# Editing a nanobody against a PD-(D/E)XK endonuclease

The starting design is a 113-residue nanobody modelled against a group I intron-associated PD-(D/E)XK endonuclease from Staphylococcaceae. Structures and outcomes alike come from computation, not from an assay.

Target: MAHESTLTGGVSEHLATAMLLSNGFSVFHAAVPEVYDLIVVGKDDDGDNVVFTVQVKTVKIRSDREGQVVIKGANSNGVPYSRKDVDYIFGVHLDSNTGYLIPNNEQSEYWAMDFETARTKWTEYSL

Starting nanobody: QVQLVESGGGLVQPGRSLRLSCAASGYTFLILYMAWYRQAPGKQRELVASINGQGRTNYADSVKGRFTISRDNGKNTVYLQMNSLKPEDTAVYYCNVNDTDYWGQGTQVTVSS

Here is the predicted structure of the unmutated complex.
């Protein structure tokens, strides 16, 4: 039986997949463990093909930080993902089935004061 | 290689308008965020306006109601409409994509009698 944190991460990956698919992207999961969780294929606003790698994270609401919306940008050792490996981070908020696509700028975390700011600062998807 | 080309700057009198353009090219990534920054002599570069991939905008308090950021659908071009210009808007204006460290040459805006 998988550990609870592994199941939560799996739910977030599948929700991210569903959100991206419903917005016209094709989504591919790695056959073996990789630094990224997904490869995503689609078209940008110009109609040009895009292919990018995505690391999926579960959004945390930090009550100790006045309710900040926080998405980790680092691995379990606290090392930020390199832009060579991870193009974007996709943060899934499980309680609302809402996702945020964020460019990887090699930061340990990304945060917004609240959800209104998050949807202005990041690209929001929902089911 | 990513290239950012700003244009539309110039010398104008207070109260007049300018429209800046920025063309972005050379990506291998999805553009989720485009922004205008400015830097006056002796000051730090500051965010002026931003627009995300879904058209949601954010503005610095000093420009709200006077400046409008927009993005051309189907193009990697961002605009800044600057109305009711003031001398304190004098700066070099830079565009930015996905909050990266790639910067162009900028375009000078000078508001002076």
């Amino acid at each position: 039986m998988a550990h609870e944190s592994t199941l939560t991460g799996g739910v977030s990956e599948h929700l991210a997949t569903a959100m991206l698919l419903s917005n016209g992207f094709s989504v591919f999961h790695a056959a073996v463990p990789e630094v990224y969780d997904l490869i995503v294929v689609g078209k940008d606003d110009d109609g040009d093909n895009v292919v990018f790698t995505v690391q999926v994270k579960t959004v945390k609401i930090r009550s100790d930080r006045e309710g900040q919306v926080v998405i980790k940008g680092a691995n379990s050792n606290g090392v930020p993902y390199s832009r060579k490996d991870v193009d974007y981070i996709f943060g899934v908020h499980l309680d609302s089935n809402t996702g945020y696509l964020i460019p990887n700028n090699e930061q340990s975390e990304y945060w917004a004061m609240d959800f209104e700011t998050a949807r202005t600062k990041w690209t929001e998807y929902s089911l | 290689q990513v290239q950012l080309v700003e244009s539309g700057g110039g010398l104008v009198q207070p109260g007049r308008s300018l429209r800046l353009s920025c063309a972005a090219s050379g990506y291998t990534f999805l553009i989720l965020y485009m922004a205008w920054y400015r830097q006056a002599p002796g000051k730090q570069r500051e965010l002026v306006a931003s627009i995300n991939g879904q058209g949601r905008t954010n503005y610095a308090d000093s420009v709200k109601g006077r400046f409008t950021i927009s993005r051309d659908n189907g193009k990697n071009t961002v605009y800044l409409q600057m109305n009711s210009l003031k001398p304190e808007d004098t700066a070099v204006y830079y565009c930015n994509v996905n909050d990266t460290d790639y910067w162009g040459q900028g375009t000078q805006v000078t508001v002076s009698s």

Numbering is sequential along each chain. In CDR1, L30 and L32 rest on the target's strands around Y88. In CDR2, N52, Q54 and R56 follow the target from helical R119 to E124. CDR3 residues N98 and D99 hydrogen-bond through backbone to target N105, while framework R71 and N76 meet target D45 and D46. Each round edits the reference, the best design so far.

## Round 1: G53→E

Binder G53, in CDR2, grazes target D45 and T123. G53→E is predicted to make the nanobody bind better and is carried forward. Glutamate only brushes T123, so its contacts do not explain the gain. Elsewhere, binder Y33 settles on target K121, while binder L30 and L32 lose packing on target Y88 and I102, respectively.

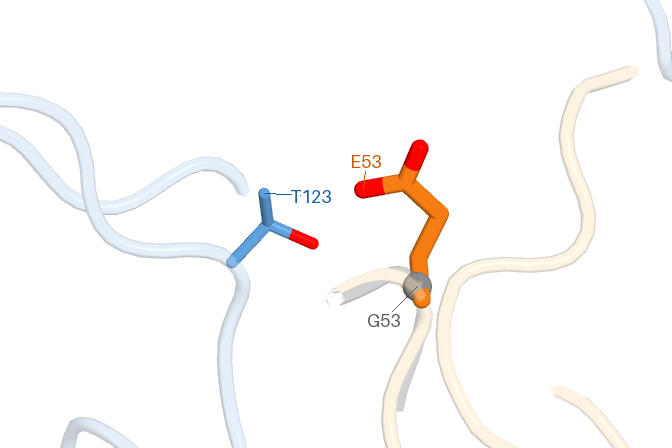
G53→E near target T123, with the old side chain gray, the new one orange and target residues blue. Here and below, any dashes link polar atoms that lie close in one sampled model; the text follows the consensus of the predictions, so the two can differ.

## Round 2: N98→D

Binder N98 packs on target P103 and forms a backbone hydrogen bond with N105. With N98→D, predicted affinity falls sharply. No reliable pose emerges, leaving the cause uncertain, though a charge beside nonpolar proline may be costly.

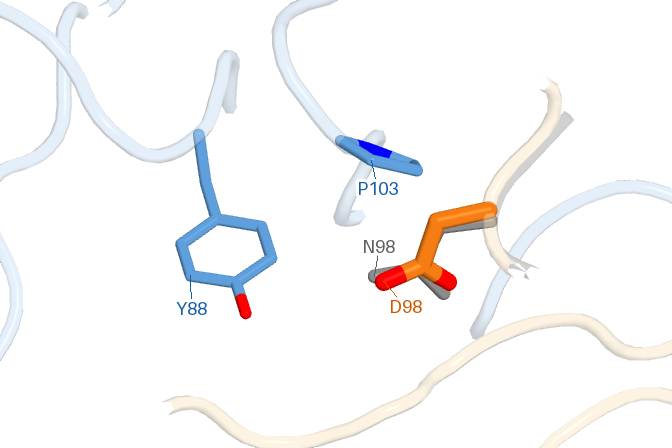
N98→D with target Y88 and P103.

## Round 3: D101→E

Binder D101, in CDR3, has no consistent target contact. Modelled binding after D101→E remains comparable. The longer acid forms a salt bridge with target R83, and binder L32 regains target I102. Water may compete with this peripheral ion pair.

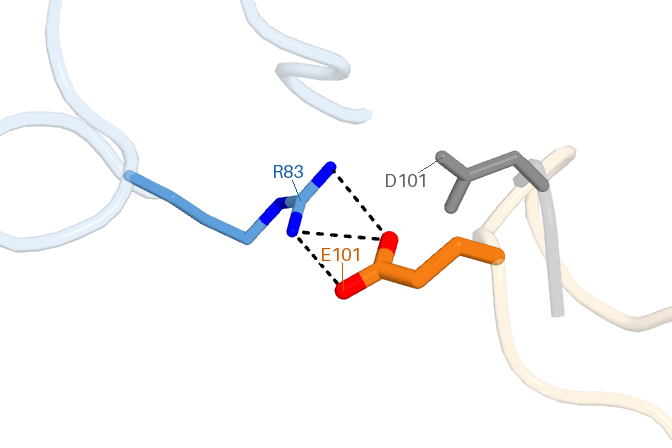
D101→E with target R83.

## Round 4: N58→S

Binder N58, in CDR2, just reaches target T120. The computed outcome of N58→S is no real change in binding. Serine keeps the same faint contact, suggesting that the amide contributes little.

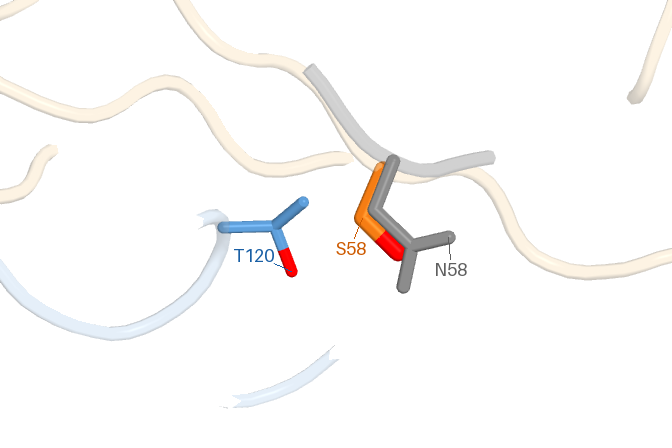
N58→S with target T120.

## Round 5: F29→K

Binder F29, in CDR1, lies against target Y88. F29→K is predicted to enhance affinity and joins the reference. Lysine packs on target D87 and Y88, forms a salt bridge with D87 and hydrogen-bonds to the V51 backbone. Its flexible chain and charged tip plausibly engage more of this mixed surface.

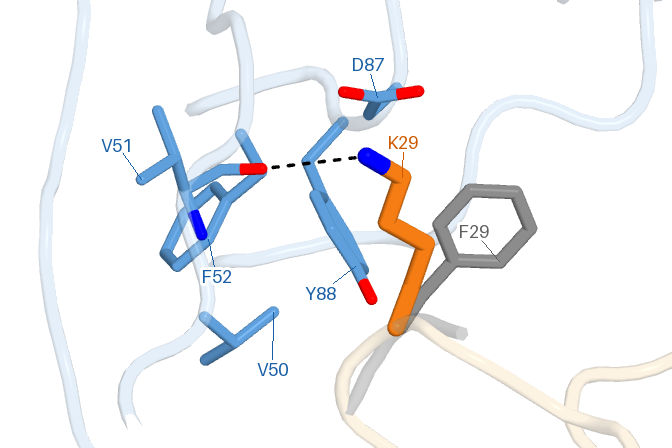
F29→K with target V50, V51, F52, D87 and Y88.

## Round 6: N98→D

Binder N98 still meets target P103 and N105, now in a design carrying K29. N98→D makes predicted binding worse. Aspartate retains both contacts, so they cannot account for the loss. The expense of partly shielding a charge from water could explain both attempts.

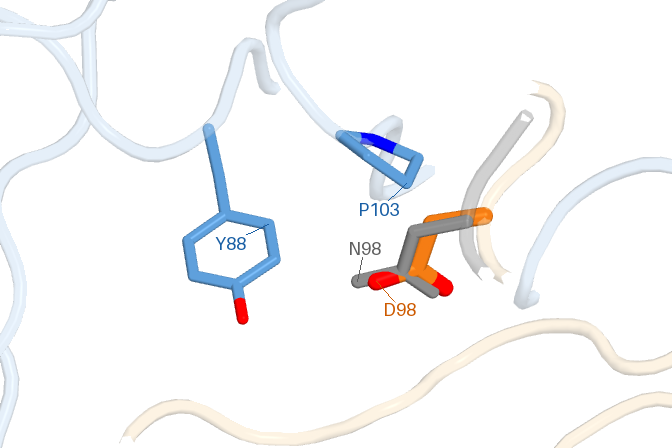
N98→D with target Y88 and P103.

## Round 7: K29→I

Binder K29 engages target V51, D87 and Y88. With K29→I, computed affinity drops steeply. Isoleucine keeps only Y88, as phenylalanine did, which suggests that this position needs broader contact than the tyrosine alone offers.

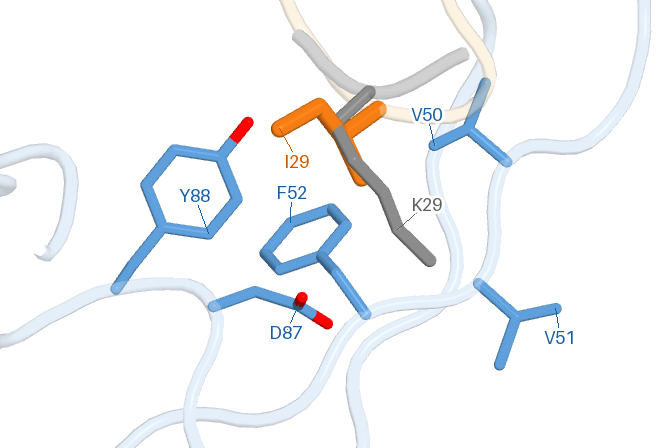
K29→I with target V50, V51, F52, D87 and Y88.

## Round 8: L32→V

Binder L32 sits against target Y88, L101 and P103. Predicted binding after L32→V deteriorates. Valine keeps P103 but trades the other two for W122 and T123, while binder N52 adds packing on target T120. The shorter side chain probably underfills leucine's hydrophobic site.

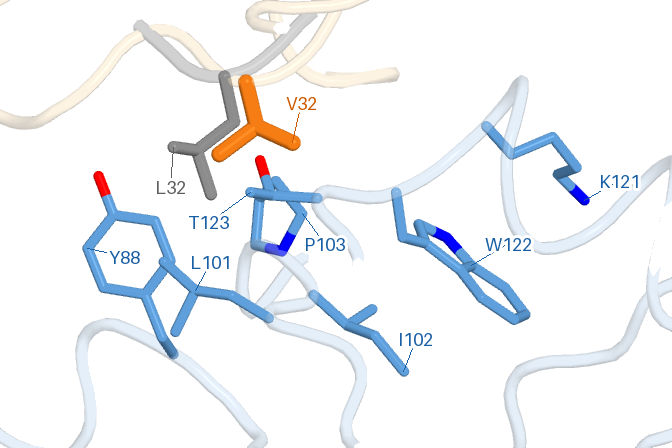
L32→V with target Y88, L101, I102, P103, K121, W122 and T123.

## Round 9: Y33→L

Binder Y33, in CDR1, leans on target K121. The modelled outcome of Y33→L is a gain in binding, and the edit is kept. Leucine only skims target T120 and K121. With no new packing to credit, the benefit may come from removing a ring that crowds the helix.

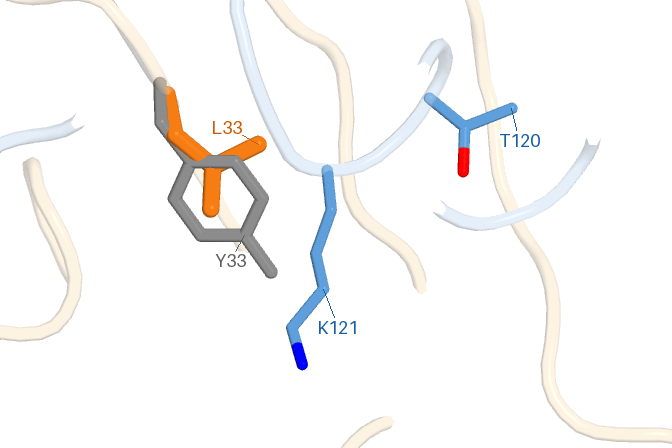
Y33→L with target T120 and K121.

## Round 10: E53→L

Binder E53 lightly touches target T123. E53→L is predicted to reduce affinity. Leucine touches T123 just as lightly, and binder N52 even gains a hydrogen bond to the target's T120 backbone. The contacts offer no explanation, though a polar side chain may suit this position better.

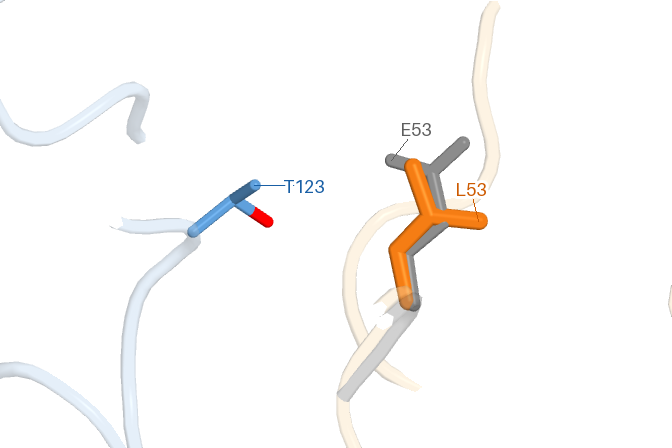
E53→L with target T123.

## Round 11: R56→Y

Binder R56 packs on target R119 and T120, placing two positive charges close together. R56→Y leaves the nanobody's expected binding much the same. Tyrosine preserves the packing and replaces the charge repulsion with a hydrogen bond to R119, so the shared packing may matter more than charge.

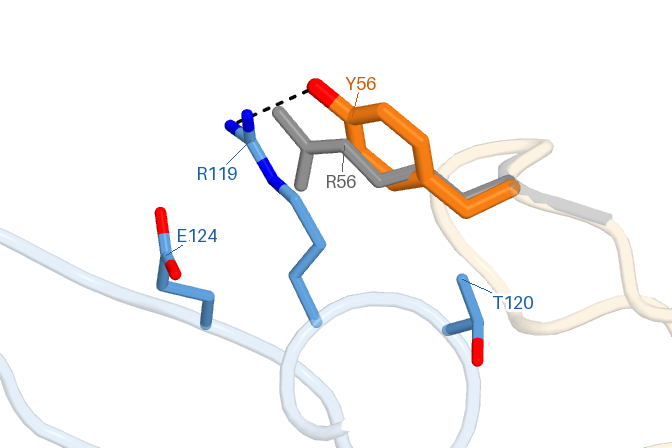
R56→Y with target R119, T120 and E124.

## Round 12: K29→P

Binder K29 holds target D87, Y88 and the V51 backbone. With K29→P, predicted affinity stays about where it was. Proline lacks the polar bonds but packs on target V50, F52, D87 and Y88. Binder E53 gains packing on target T123, and binder L30 loses it on Y88. Broad packing, perhaps helped by a stiffer loop, can apparently replace the salt bridge.

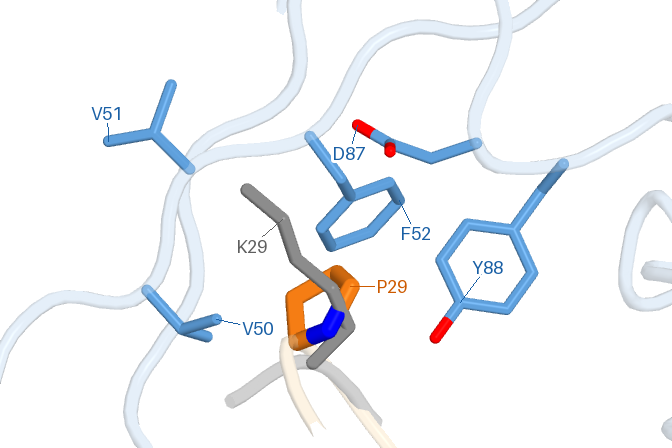
K29→P with target V50, V51, F52, D87 and Y88.

## Round 13: N58→Q

Binder N58 lies at the fringe of target T120. Computed binding after N58→Q remains comparable. Glutamine brushes target T117, T120 and K121, and binder E53 packs on target T123. The extra reach seems too tenuous to matter.

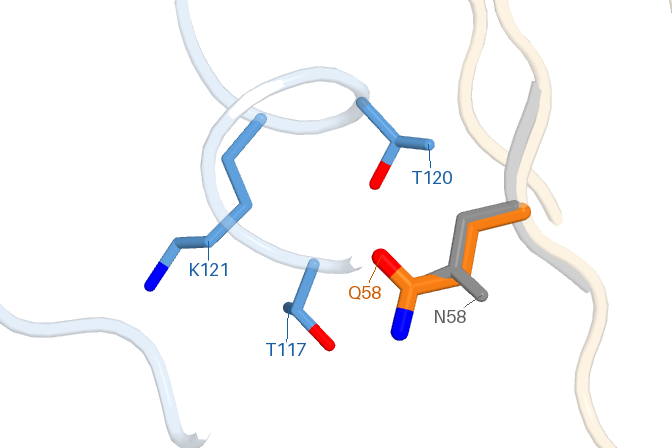
N58→Q with target T117, T120 and K121.

## Round 14: N58→H

The starting point is again binder N58, grazing target T120. N58→H yields no real change in predicted binding. Histidine also grazes T120, while binder E53 packs on and hydrogen-bonds to target T123. Three similar results suggest a permissive position.

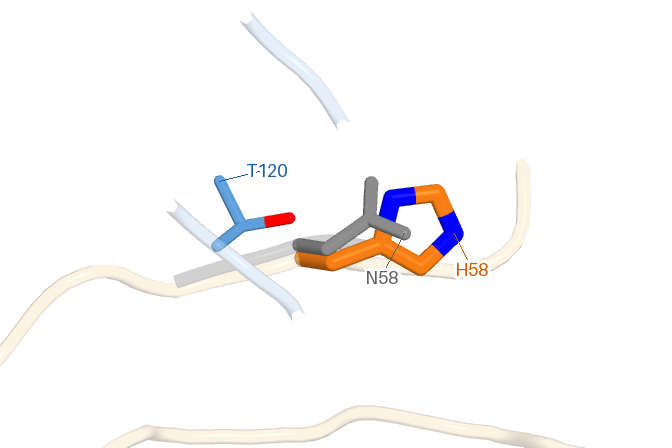
N58→H with target T120.

## Round 15: T57→L

Binder T57, in CDR2, makes marginal contact with target T120. T57→L is predicted to preserve affinity. Leucine is equally marginal, so its added hydrophobic surface probably finds nothing to cover.

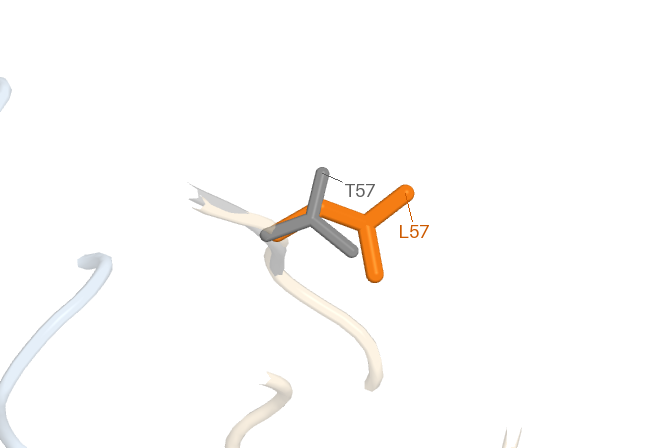
T57→L, with no target residue close enough to be drawn.

## Round 16: T100→N

Binder T100, in CDR3, skims target N105. T100→N makes little difference to modelled binding. Asparagine approaches target R83 as well as N105, but apparently too loosely to help.

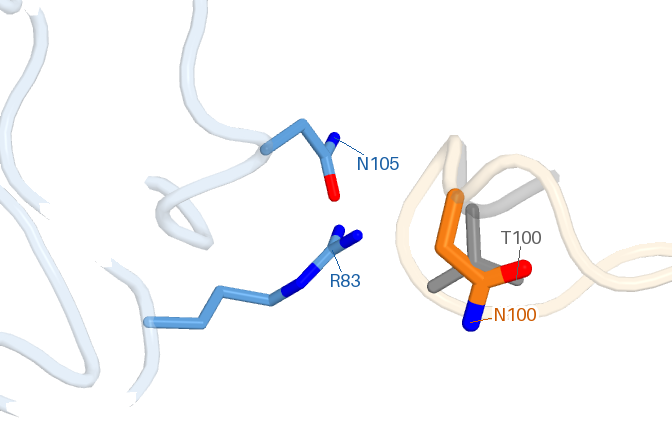
T100→N with target R83 and N105.

## Round 17: L32→F

Binder L32 now nestles among target Y88, L101, I102 and P103. With L32→F, predicted affinity falls sharply. The complex has no dependable pose from which to read contacts. Taken with valine, this suggests a site fitted to leucine, with too little room for a ring.

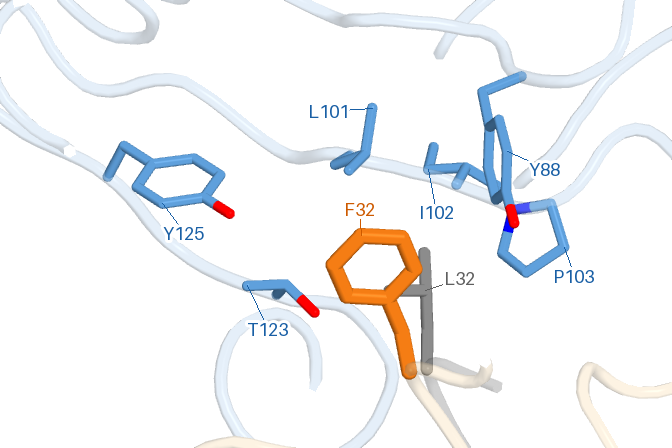
L32→F with target Y88, L101, I102, P103, T123 and Y125.

## Round 18: L30→W

Binder L30 packs on target V50, F52 and Y88, with a backbone hydrogen bond to Y88. Expected binding after L30→W remains comparable. Tryptophan keeps that bond and packs on target F25, F52 and L101, but binder K29 loses its V51 bond and Y88 packing. Gains and losses may cancel.

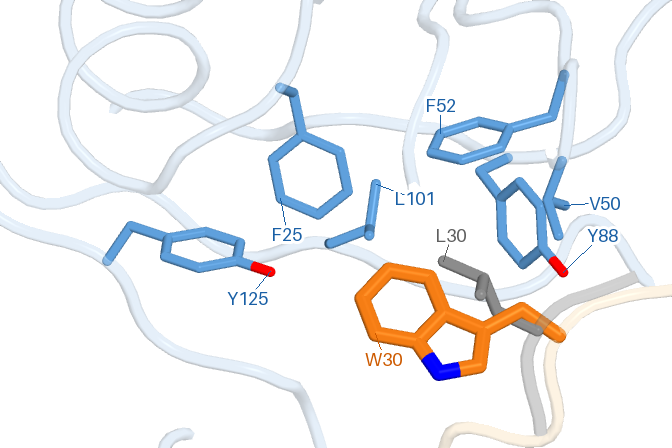
L30→W with target F25, V50, F52, Y88, L101 and Y125.

## Round 19: L33→H

Binder L33 makes only glancing contact with target T120 and K121. The computed outcome of L33→H is a loss of binding. Histidine packs on K121, as tyrosine did, again suggesting that a ring fits poorly here. Binder L30 also exchanges target Y88 packing for F25, and binder E53 packs on target T123.

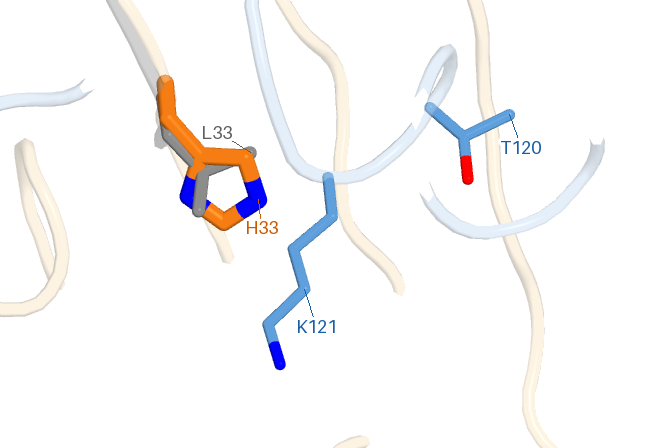
L33→H with target T120 and K121.

## The final design

The best design carries G53→E, F29→K and Y33→L. It is predicted to bind far better than the start, although its modelled interface is only moderately confident.

Final nanobody: QVQLVESGGGLVQPGRSLRLSCAASGYTKLILLMAWYRQAPGKQRELVASINEQGRTNYADSVKGRFTISRDNGKNTVYLQMNSLKPEDTAVYYCNVNDTDYWGQGTQVTVSS

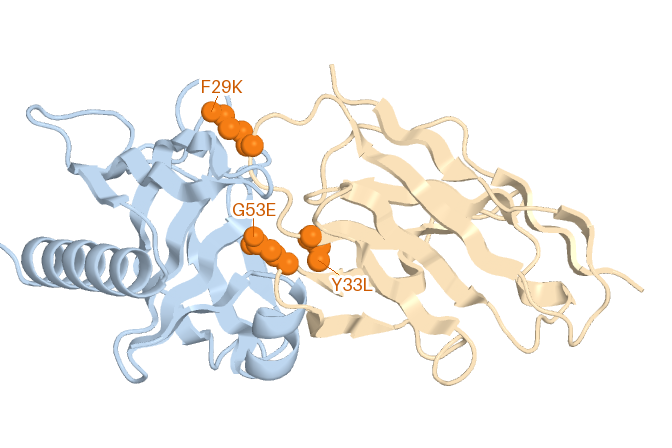
The whole final complex, with the target pale blue, the binder pale orange and side chains that differ from the start as orange spheres.

## What this target wants from a binder

The predictions favor a CDR1 fitted closely to the target's strands. Binder position 32 needs leucine against target Y88, L101, I102 and P103, as both valine and phenylalanine fare worse. Position 30 accepts leucine or tryptophan, each keeping the backbone bond to Y88. Position 29 does best when it reaches target D87 and its neighbors as well as Y88, through lysine's polar bonds or proline's broad packing. Isoleucine and phenylalanine fall short there.

Along target R119 to E124, binder N52 and Q54 supply hydrogen bonds to the backbone, although neither was varied. The predictions prefer leucine to a ring at binder position 33 and glutamate to glycine or leucine at 53, while accepting arginine or tyrosine at 56. In CDR3, binder N98 and D99 hold target N105, and aspartate at 98 is best avoided. The edits tried at peripheral binder positions 57, 58, 100 and 101 bring no clear predicted benefit, even when they add a salt bridge.